# Reading an antibody interface on a HIT domain protein, edit by edit

The target is a HIT domain-containing protein from a Bdellovibrionota bacterium, and the sequence shown may be only one domain of it. Proteins of this family are named for a histidine triad motif.

Target sequence: MSDQECLFCKMVNGDVPVEIIYNDVNVIGFKDINPEAKIHHVFIHRTHSKDVIEMAKDSGRQLEHLFHAMTEYMVDNDMHADGARIVTNIGTNGGQSVFHTHFHLLGGERLGHFGH

The binder is an antibody Fv, a heavy chain (H:) paired with a light chain (L:). Residues are numbered sequentially along each chain.

Starting design: VH: QVQLVQSGAEVKKPGSSVKVSCKASGGSLKNTSVSWVRQAPGQGLEWMGWIVFFAGKANYAQKFQGRVIITADESSNTAYMELNSLKSEDTAVYYCAKEQPIDDDDSGVSIFSALGIWGQGTMVTVSS VL: DIVLTQTPLSLPVSLGDQASISCRSSQSLLLSNGYTNLHWYLQKPGQSPKLLIYKVSNRASGVPDRFSGSGSGTDFTLKISRVEAEDLGVYFCSQADENFILTFGAGTKLELK

Backbone model:
């Protein structure tokens, strides 16, 4: 993969005028520009890694931060009653188009079958 | 609805500085960005820069680089623009403006830098 | 920076006329993501600018359907099908590039004959 300026790193650094829906010292969340559900948010760690495989080598601390953030968001927004889906894609065939590890949080409606 | 209220008009001498405030009500700025735009009397609009609140990071138009300082105070829900080394050419109305929110009604549409919410403007007069 | 050239600078009209305002950019505004961040604002005397059209052709909330935007690449147009008194003022186009640097056109004053 050629080295490209990471859009999500730019968002973390304040180089993109983005509206965010979640913010803590480790994690930011924002609405997906092309939502697949009524609620479709993207959660990223402020520290760059290209995918969850690379992130997991960090002894799980970054994953802990992300799941804490997403679950806190879900509880604060009453998403547990209707259900939600957390997805992360790996590689182009997995549907990854931005190579900064990110998790999709989907909900607010009945979700379709995954894998399509 | 977010409303932006700016500090009052100012009269300044050349060589001095001005700091204009922009306070939001009806919503928080902490998760968004604020732009500053000025308009000299009888002239068009000129973008000066923006600040992303959560990052505390300002980005400036090249013309103003080195003369303008844009800051954010999350606790007071206020953005500031400071313009230094004032000249008579800096006489203008200074606006703060916020990008139109990404809203459920317009879901999936990015409107970056579409300034949908504007302050009332602050007249700054620089008299020699 | 990208330069936006508006024509005409002054557009005298009678109420009920159709009006057309051009905005031409110094380079293509088509971004790598397929979007074009070309926006239109109206500023009435003594007021702050108001967003009318975003991303070429999308009307902002509360904007009547007599306003329409069109164009691509370097050439963009704002049309008003039937001018009303509340439409008088100065119209600005704006753009944001891939680094979110904003520039504005010089404005077009829509005024009564």
């Amino acid at each position: 993969m050629s080295d490209q300026e990471c859009l999500f790193c730019k968002m973390v650094n304040g180089d993109v005028p983005v509206e965010i829906i979640y913010n803590d010292v480790n994690v930011i969340g924002f609405k997906d520009i092309n939502p697949e559900a009524k609620i479709h948010h993207v959660f990223i760690h402020r520290t760059h890694s290209k995918d969850v495989i690379e992130m997991a080598k960090d002894s799980g601390r970054q994953l802990e931060h992300l799941f804490h953030a997403m679950t806190e968001y879900m509880v604060d927004n009453d998403m547990h009653a209707d259900g939600a889906r957390i997805v992360t894609n790996i590689g182009t065939n997995g549907g990854q188009s931005v190579f900064h590890t990110h998790f999709h949080l989907l909900g607010g409606e009945r979700l379709g079958h995954f894998g399509h | 609805q977010v409303q932006l209220v700016q500090s009052g008009a100012e009269v300044k001498k050349p060589g001095s500085s001005v700091k204009v405030s922009c306070k939001a009500s009806g919503g928080s700025l902490k998760n968004t960005s604020v732009s500053w735009v000025r308009q000299a009397p009888g002239q068009g609009l000129e973008w000066m820069g923006w600040i992303v609140f959560f990052a505390g990071k300002a980005n400036y138009a090249q013309k103003f680089q080195g003369r303008v300082i844009i800051t954010a105070d999350e606790s007071s829900n206020t953005a500031y623009m400071e313009l230094n080394s004032l000249k008579s050419e800096d006489t203008a109305v200074y606006y703060c403006a916020k990008e139109q929110p990404i809203d459920d009604d317009d879901s999936g549409v990015s409107i970056f830098s579409a300034l949908g919410i504007w302050g009332q403007g602050t007249m700054v007069t620089v008299s020699s | 920076d990208i330069v936006l050239t508006q024509t005409p600078l002054s557009l005298p009209v009678s109420l009920g006329d159709q009006a057309s305002i051009s905005c031409r950019s110094s380079q293509s505004l088509l971004l790598s993501n397929g979007y074009t961040n070309l926006h239109w604002y109206l500023q009435k005397p003594g007021q702050s600018p108001k967003l009318l059209i975003y991303k070429v052709s999308n009307r902002a909330s509360g904007v009547p359907d007599r306003f329409s935007g069109s164009g691509s690449g370097t050439d963009f147009t704002l049309k008003i099908s039937r001018v009303e008194a509340e439409d008088l003022g100065v119209y600005f186009c704006s753009q944001a590039d891939e680094n979110f640097i904003l520039t504005f056109g010089a404005g077009t004053k829509l005024e009564l004959k």

Every structure and every ranking below was computed by a model that scores predicted interfaces; nothing was measured.

In the starting pose, the heavy chain did most of the work, gripping the target's loop from Gly14 to Ile20 and the strands beside it. H:Asn31 paired backbone to backbone with target Ile20, and H:Phe54 packed on target Ile20 and Ile28. H:Trp50 lay against target Asp15 and Pro17, while H:Lys57 formed a salt bridge with target Asp15. In the third heavy loop, H:Phe112 covered target Pro17 and Val18, and H:Asp104 paired with target Lys31. The light chain's main contribution was L:Phe100, on target Val16 and Pro17.

## Round 1: L:Asn99Trp

This edit, in the third light-chain loop, put a large aromatic side chain in place of a small polar one. It ranked lower, and the working design stayed as it was. L:Asn99 had only grazed target Lys10, so there was little contact to lose. With tryptophan, the model no longer settled on a reliable pose. The added bulk may have been hard to fit beside L:Phe100.

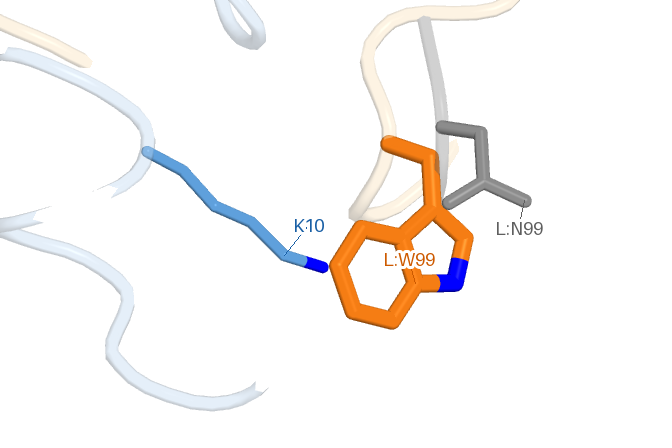
Close-up of L:Asn99Trp near target Lys10, with the old side chain in gray, the new one in orange and the target in blue. The close-ups each come from a single predicted structure, whose polar contacts are dashed; some don't hold up in repeat predictions, and the text doesn't count them.

## Round 2: H:Ser113Lys

Here a small residue late in the third heavy loop became a long, positively charged one. The calculation disfavored it, and it was not kept. H:Ser113 had no lasting contact of its own, but it adjoins H:Phe112, which packed on target Pro17. The lysine version gave no trustworthy pose; its size and charge next to that aromatic contact are a possible cause.

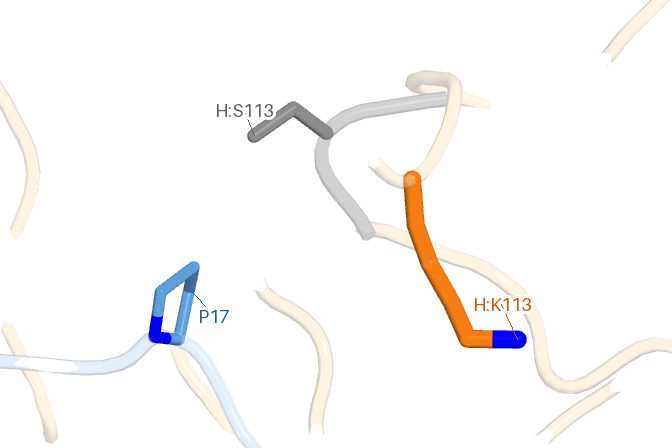
Close-up of H:Ser113Lys near target Pro17, with the variant laid onto the earlier design's pose.

## Round 3: H:Asp103Asn

This edit removed a negative charge from the middle of the third heavy loop while barely altering side-chain size. It ranked about level with the working design and was not carried forward. H:Asp103 had made no steady contact; H:Asn103 packed on target Ile33 in a shifted pose. A polar side chain probably gains little from a greasy isoleucine, which would fit the flat result.

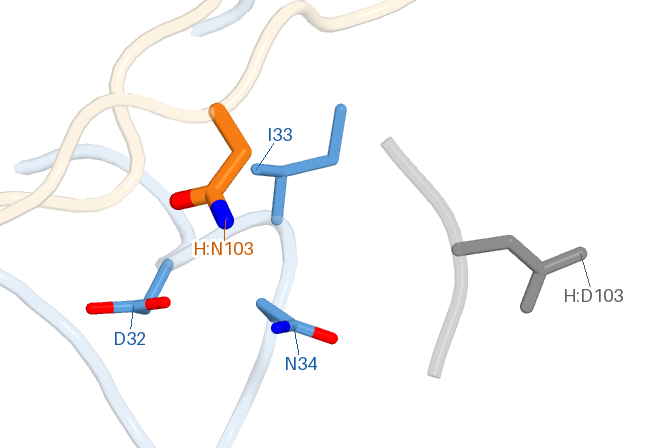
Close-up of H:Asp103Asn near target Asp32, Ile33 and Asn34, with the old binder laid onto the new pose.

## Round 4: H:Pro101Arg

A compact proline in the third heavy loop gave way to a long, positively charged arginine. The edit ranked lower, and the working design was unchanged. H:Pro101 had made only slight contact with target Glu19. On charge alone, arginine might have been expected to suit that glutamate, yet no dependable pose emerged. The contacts do not say why, though the much larger side chain may have been difficult to accommodate.

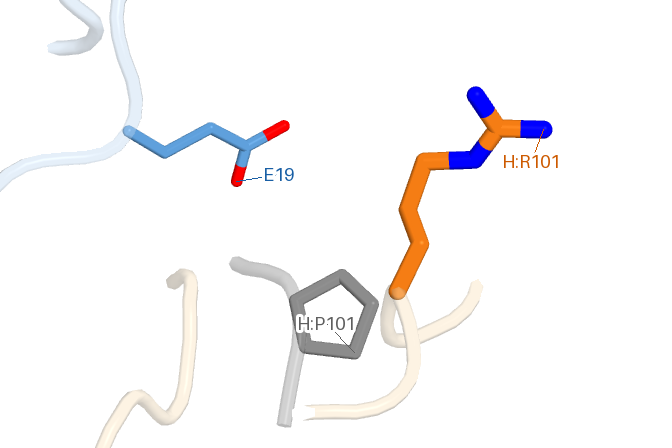
Close-up of H:Pro101Arg near target Glu19.

## Round 5: H:Ser33Thr

This edit, in the first heavy loop, added one methyl group and kept the hydroxyl. It was favored by the calculation and became part of the working design. H:Ser33 had packed on target Pro17; H:Thr33 kept that contact, and its side chain also hydrogen-bonded to the backbone of target Val18. Nearby, H:Glu99 now packed on target Glu19. The extra methyl probably suits nonpolar Pro17, while the hydroxyl remains available for the backbone.

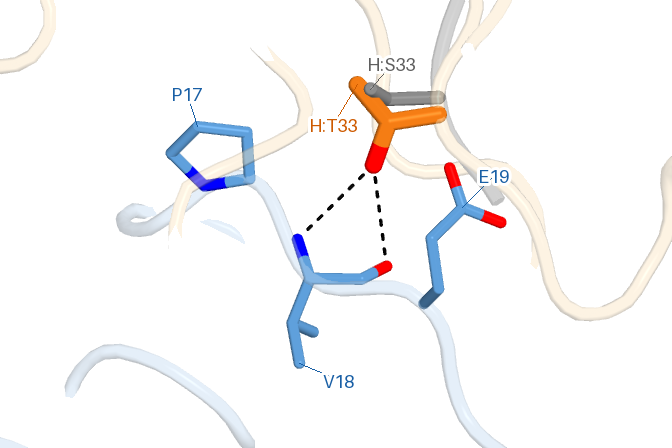
Close-up of H:Ser33Thr near target Pro17, Val18 and Glu19.

## Round 6: H:Phe112Pro

At the far end of the third heavy loop, a broad aromatic side chain was exchanged for a small ring. The edit ranked lower and was dropped. H:Phe112 had packed on target Pro17, whereas the proline variant had no pose firm enough to read. Losing a large nonpolar surface is a likely part of the cost.

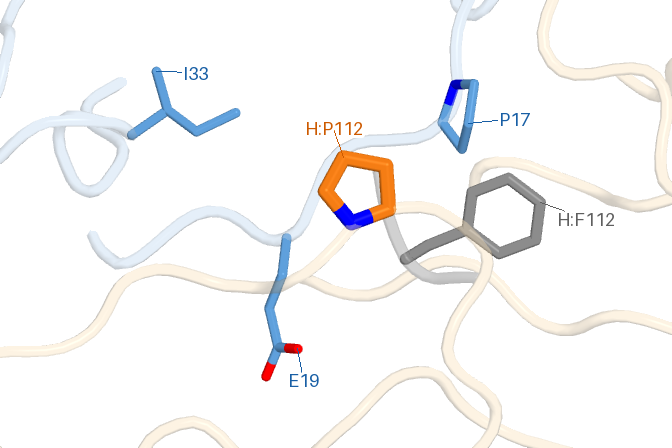
Close-up of H:Phe112Pro near target Pro17, Glu19 and Ile33.

## Round 7: H:Val109Ile

This edit lengthened a nonpolar side chain in the third heavy loop by one carbon. The ranking hardly moved, so the working design was retained. H:Val109 had no stable contact, and H:Ile109 only brushed target Lys31, Asp32 and Ile33. Meanwhile, H:Phe54 lost its packing on target Val12, and H:Glu99 its packing on target Glu19. The small gain in reach may simply have been offset by those losses.

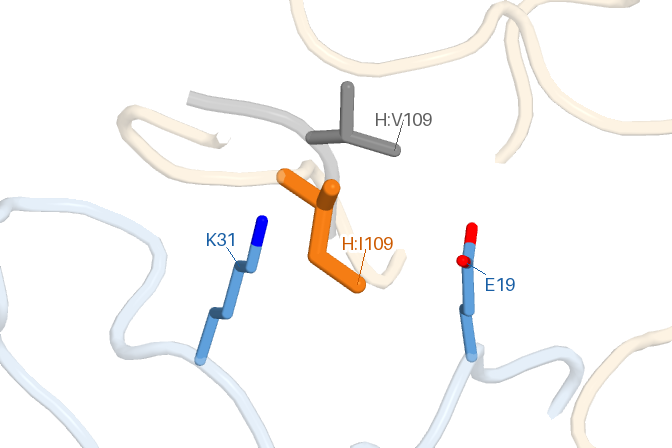
Close-up of H:Val109Ile near target Glu19 and Lys31.

## Round 8: H:Asp104Gln with H:Ser107Asn

Two edits in the third heavy loop were made together: one replaced an acid with a neutral amide, the other enlarged a small polar residue. The pair ranked about the same and was not adopted. H:Asp104 no longer held a steady contact in the working design, while H:Gln104 packed on target Phe30 and paired backbone to backbone with target Ile33. H:Ser107 had lightly touched target Ile33 and Pro35; H:Asn107 instead made a backbone hydrogen bond to target Ser97.

The pose shifted as well. H:Lys98 gained a salt bridge with target Glu19, H:Ile102 reached target Val18 and H:Asp103 reached target Ile33, but H:Phe112 came off target Pro17. These gains and losses may have balanced out; the edits' separate effects are unknown.

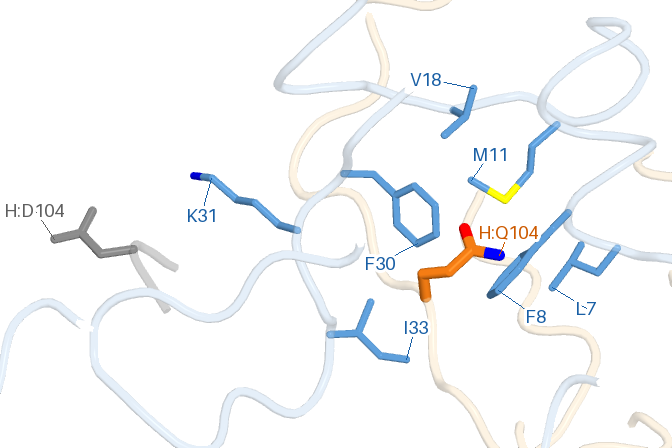
Close-up of H:Asp104Gln near target Leu7, Phe8, Met11, Val18, Phe30, Lys31 and Ile33, with the old binder laid onto the new pose.

## Round 9: H:Thr32Ser with H:Glu99Leu

This pair trimmed a methyl group in the first heavy loop and replaced an acid with a nonpolar residue in the third. Together the edits ranked higher, and both entered the working design. H:Thr32 had packed on target Glu19; H:Ser32 hydrogen-bonded to it. H:Glu99 had sat near that same glutamate, like charge facing like, whereas H:Leu99 packed on target Pro17, Val18 and Glu19. H:Lys98 also formed a salt bridge with Glu19, and H:Phe112 packed on Val18. Relief of the charge clash is a plausible reason, but the two edits cannot be credited separately.

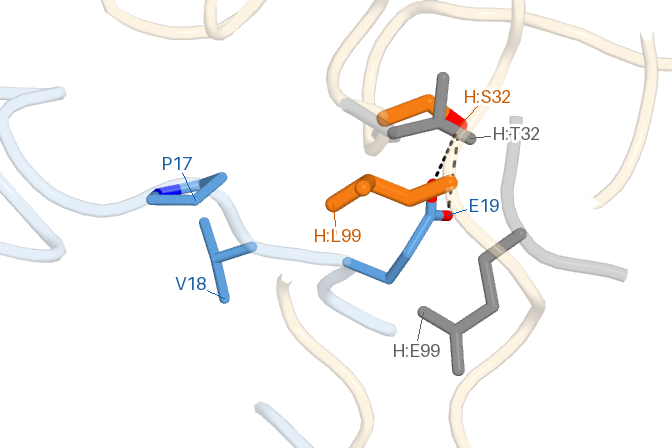
Close-up of H:Glu99Leu and H:Thr32Ser near target Pro17, Val18 and Glu19.

## Round 10: H:Pro101Ser

The proline at position 101 was revisited, this time with a small polar replacement. The edit ranked higher and was carried forward. Neither residue held a steady contact with the target, and H:Phe112 even lost its listed packing on target Pro17 and Val18. The contacts therefore leave this improvement unexplained.

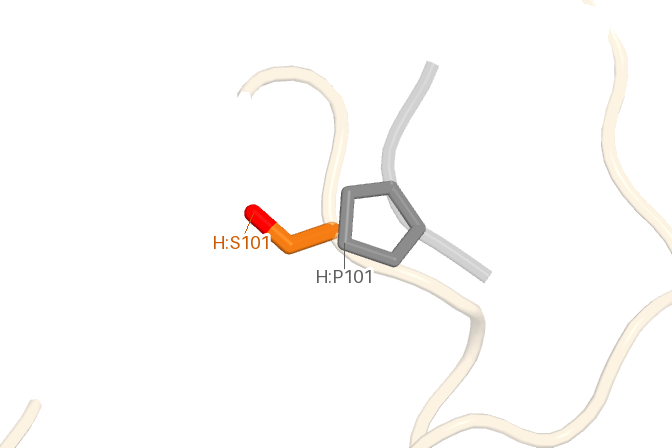
Close-up of H:Pro101Ser, with no target residue close enough to be drawn.

## Round 11: H:Asn31His with H:Phe54Ile

One edit placed a larger ring in the first heavy loop; the other exchanged an aromatic for a smaller aliphatic side chain in the second. The pair ranked far lower, and neither was kept. H:Asn31 had packed on target Ile20 and paired with its backbone. H:Phe54 had packed on target Val12, Val18, Ile20, Asn23 and Ile28. No reliable pose survived. Giving up the broad phenylalanine surface may have hurt, but the result cannot be divided between the two edits.

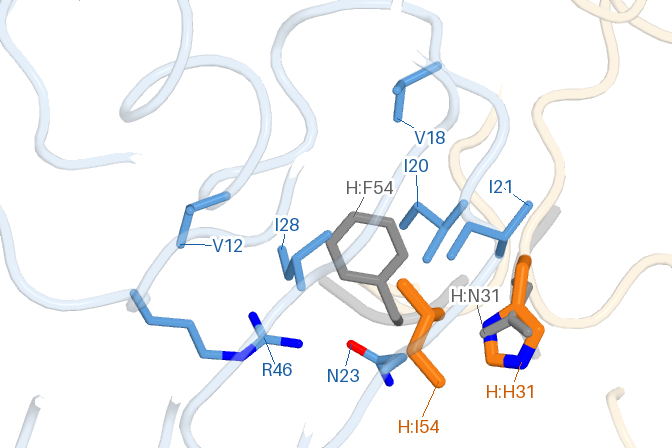
Close-up of H:Phe54Ile and H:Asn31His near target Val12, Val18, Ile20, Ile21, Asn23, Ile28 and Arg46.

## Round 12: L:Phe100Tyr

This edit added a hydroxyl to the light chain's main aromatic contact. It made no real difference to the ranking, and phenylalanine stayed. Both side chains packed on target Val16 and Pro17. The shared aromatic ring probably does the work here, with the hydroxyl finding no new partner.

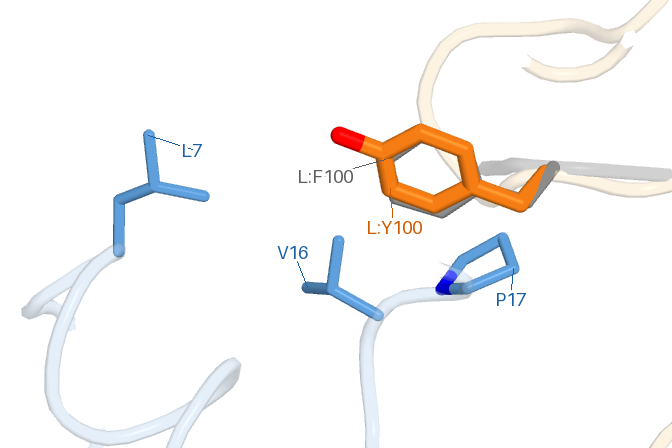
Close-up of L:Phe100Tyr near target Leu7, Val16 and Pro17.

## Round 13: H:Ile102Pro

A flexible nonpolar side chain in the third heavy loop was replaced by proline's compact ring. The calculation favored the edit, which joined the working design. H:Ile102 had packed on target Glu19 and Lys31, with a backbone hydrogen bond to Lys31. H:Pro102 preserved all of this and added packing on target Ile21. That extra nonpolar contact may account for the gain.

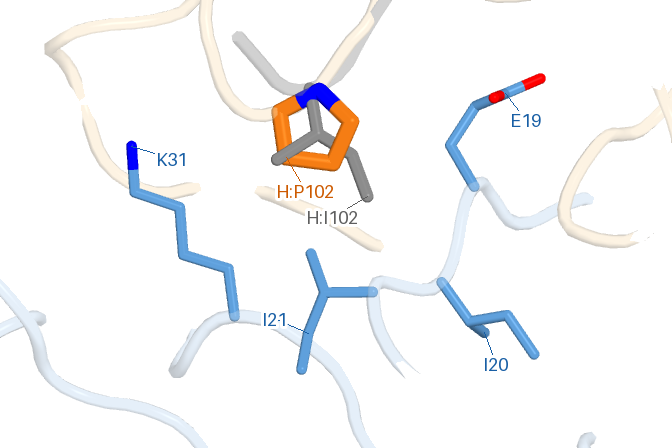
Close-up of H:Ile102Pro near target Glu19, Ile20, Ile21 and Lys31.

## Round 14: H:Leu99Pro

The leucine introduced earlier at position 99 was exchanged for proline. The edit ranked lower, and leucine remained. H:Leu99 had packed on target Pro17, Val18 and Glu19; H:Pro99 kept only Glu19. H:Thr33 also lost its hydrogen bond to the backbone of Val18, and H:Phe54 its packing on target Met11 and Val18. Proline's smaller nonpolar surface probably covers this patch less well.

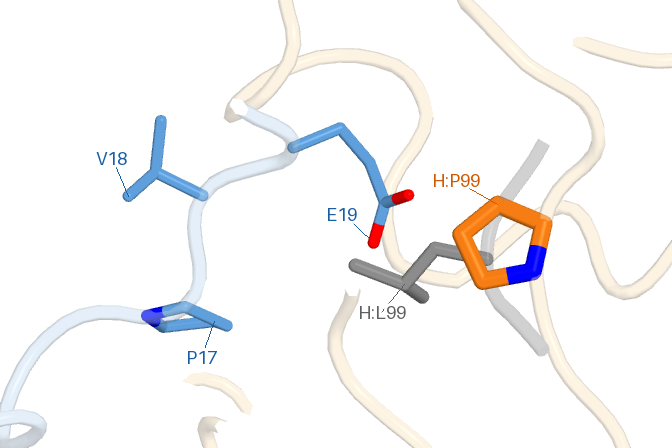
Close-up of H:Leu99Pro near target Pro17, Val18 and Glu19.

## The final design

The best design was the one reached in round 13, carrying H:Thr32Ser, H:Ser33Thr, H:Glu99Leu, H:Pro101Ser and H:Ile102Pro. It ranked far higher than the start, with a confident predicted interface.

Final design: VH: QVQLVQSGAEVKKPGSSVKVSCKASGGSLKNSTVSWVRQAPGQGLEWMGWIVFFAGKANYAQKFQGRVIITADESSNTAYMELNSLKSEDTAVYYCAKLQSPDDDDSGVSIFSALGIWGQGTMVTVSS VL: DIVLTQTPLSLPVSLGDQASISCRSSQSLLLSNGYTNLHWYLQKPGQSPKLLIYKVSNRASGVPDRFSGSGSGTDFTLKISRVEAEDLGVYFCSQADENFILTFGAGTKLELK

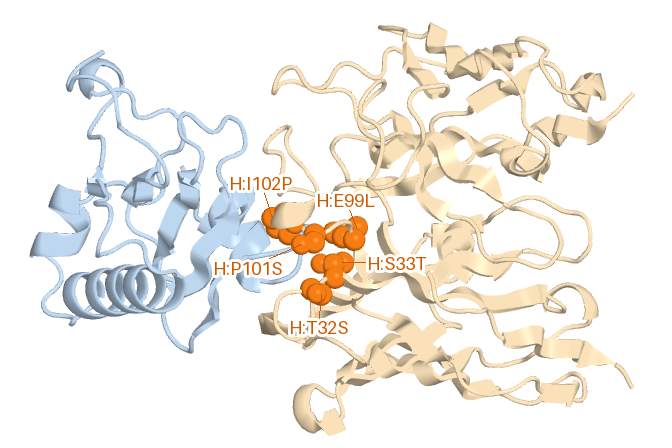
The whole final complex, with the target in pale blue, the binder in pale orange and the side chains that differ from the start as orange spheres.

## What this target wants from a binder

The predictions favor a heavy chain that covers the target's Pro17–Ile20 stretch with nonpolar side chains while respecting the charges around it. At H:99, leucine outranked proline, and its advantage over glutamate is likely but was seen only alongside H:Thr32Ser. An acid there would face target Glu19, which H:Lys98 and H:Ser32 engage in the final model. At H:33, threonine is preferred to serine, serving both Pro17 and the backbone of Val18.

Aromatic residues look valuable at H:54, H:112 and L:100. The case for H:Phe54 rests on a paired edit, so it is less certain; at L:100, phenylalanine and tyrosine ranked alike. H:102 favors compact, nonpolar proline near target Ile21 and Lys31. H:101 favors serine over proline and disfavors arginine, for reasons the contacts do not reveal. H:Lys57, beside target Asp15, looks well matched in charge but was never varied.

The edits to avoid are bulky or charged insertions at the margins, such as tryptophan at L:99 or lysine at H:113. Small changes at H:103 and H:109 brought no clear gain, so new contacts there should not be assumed to improve predicted binding.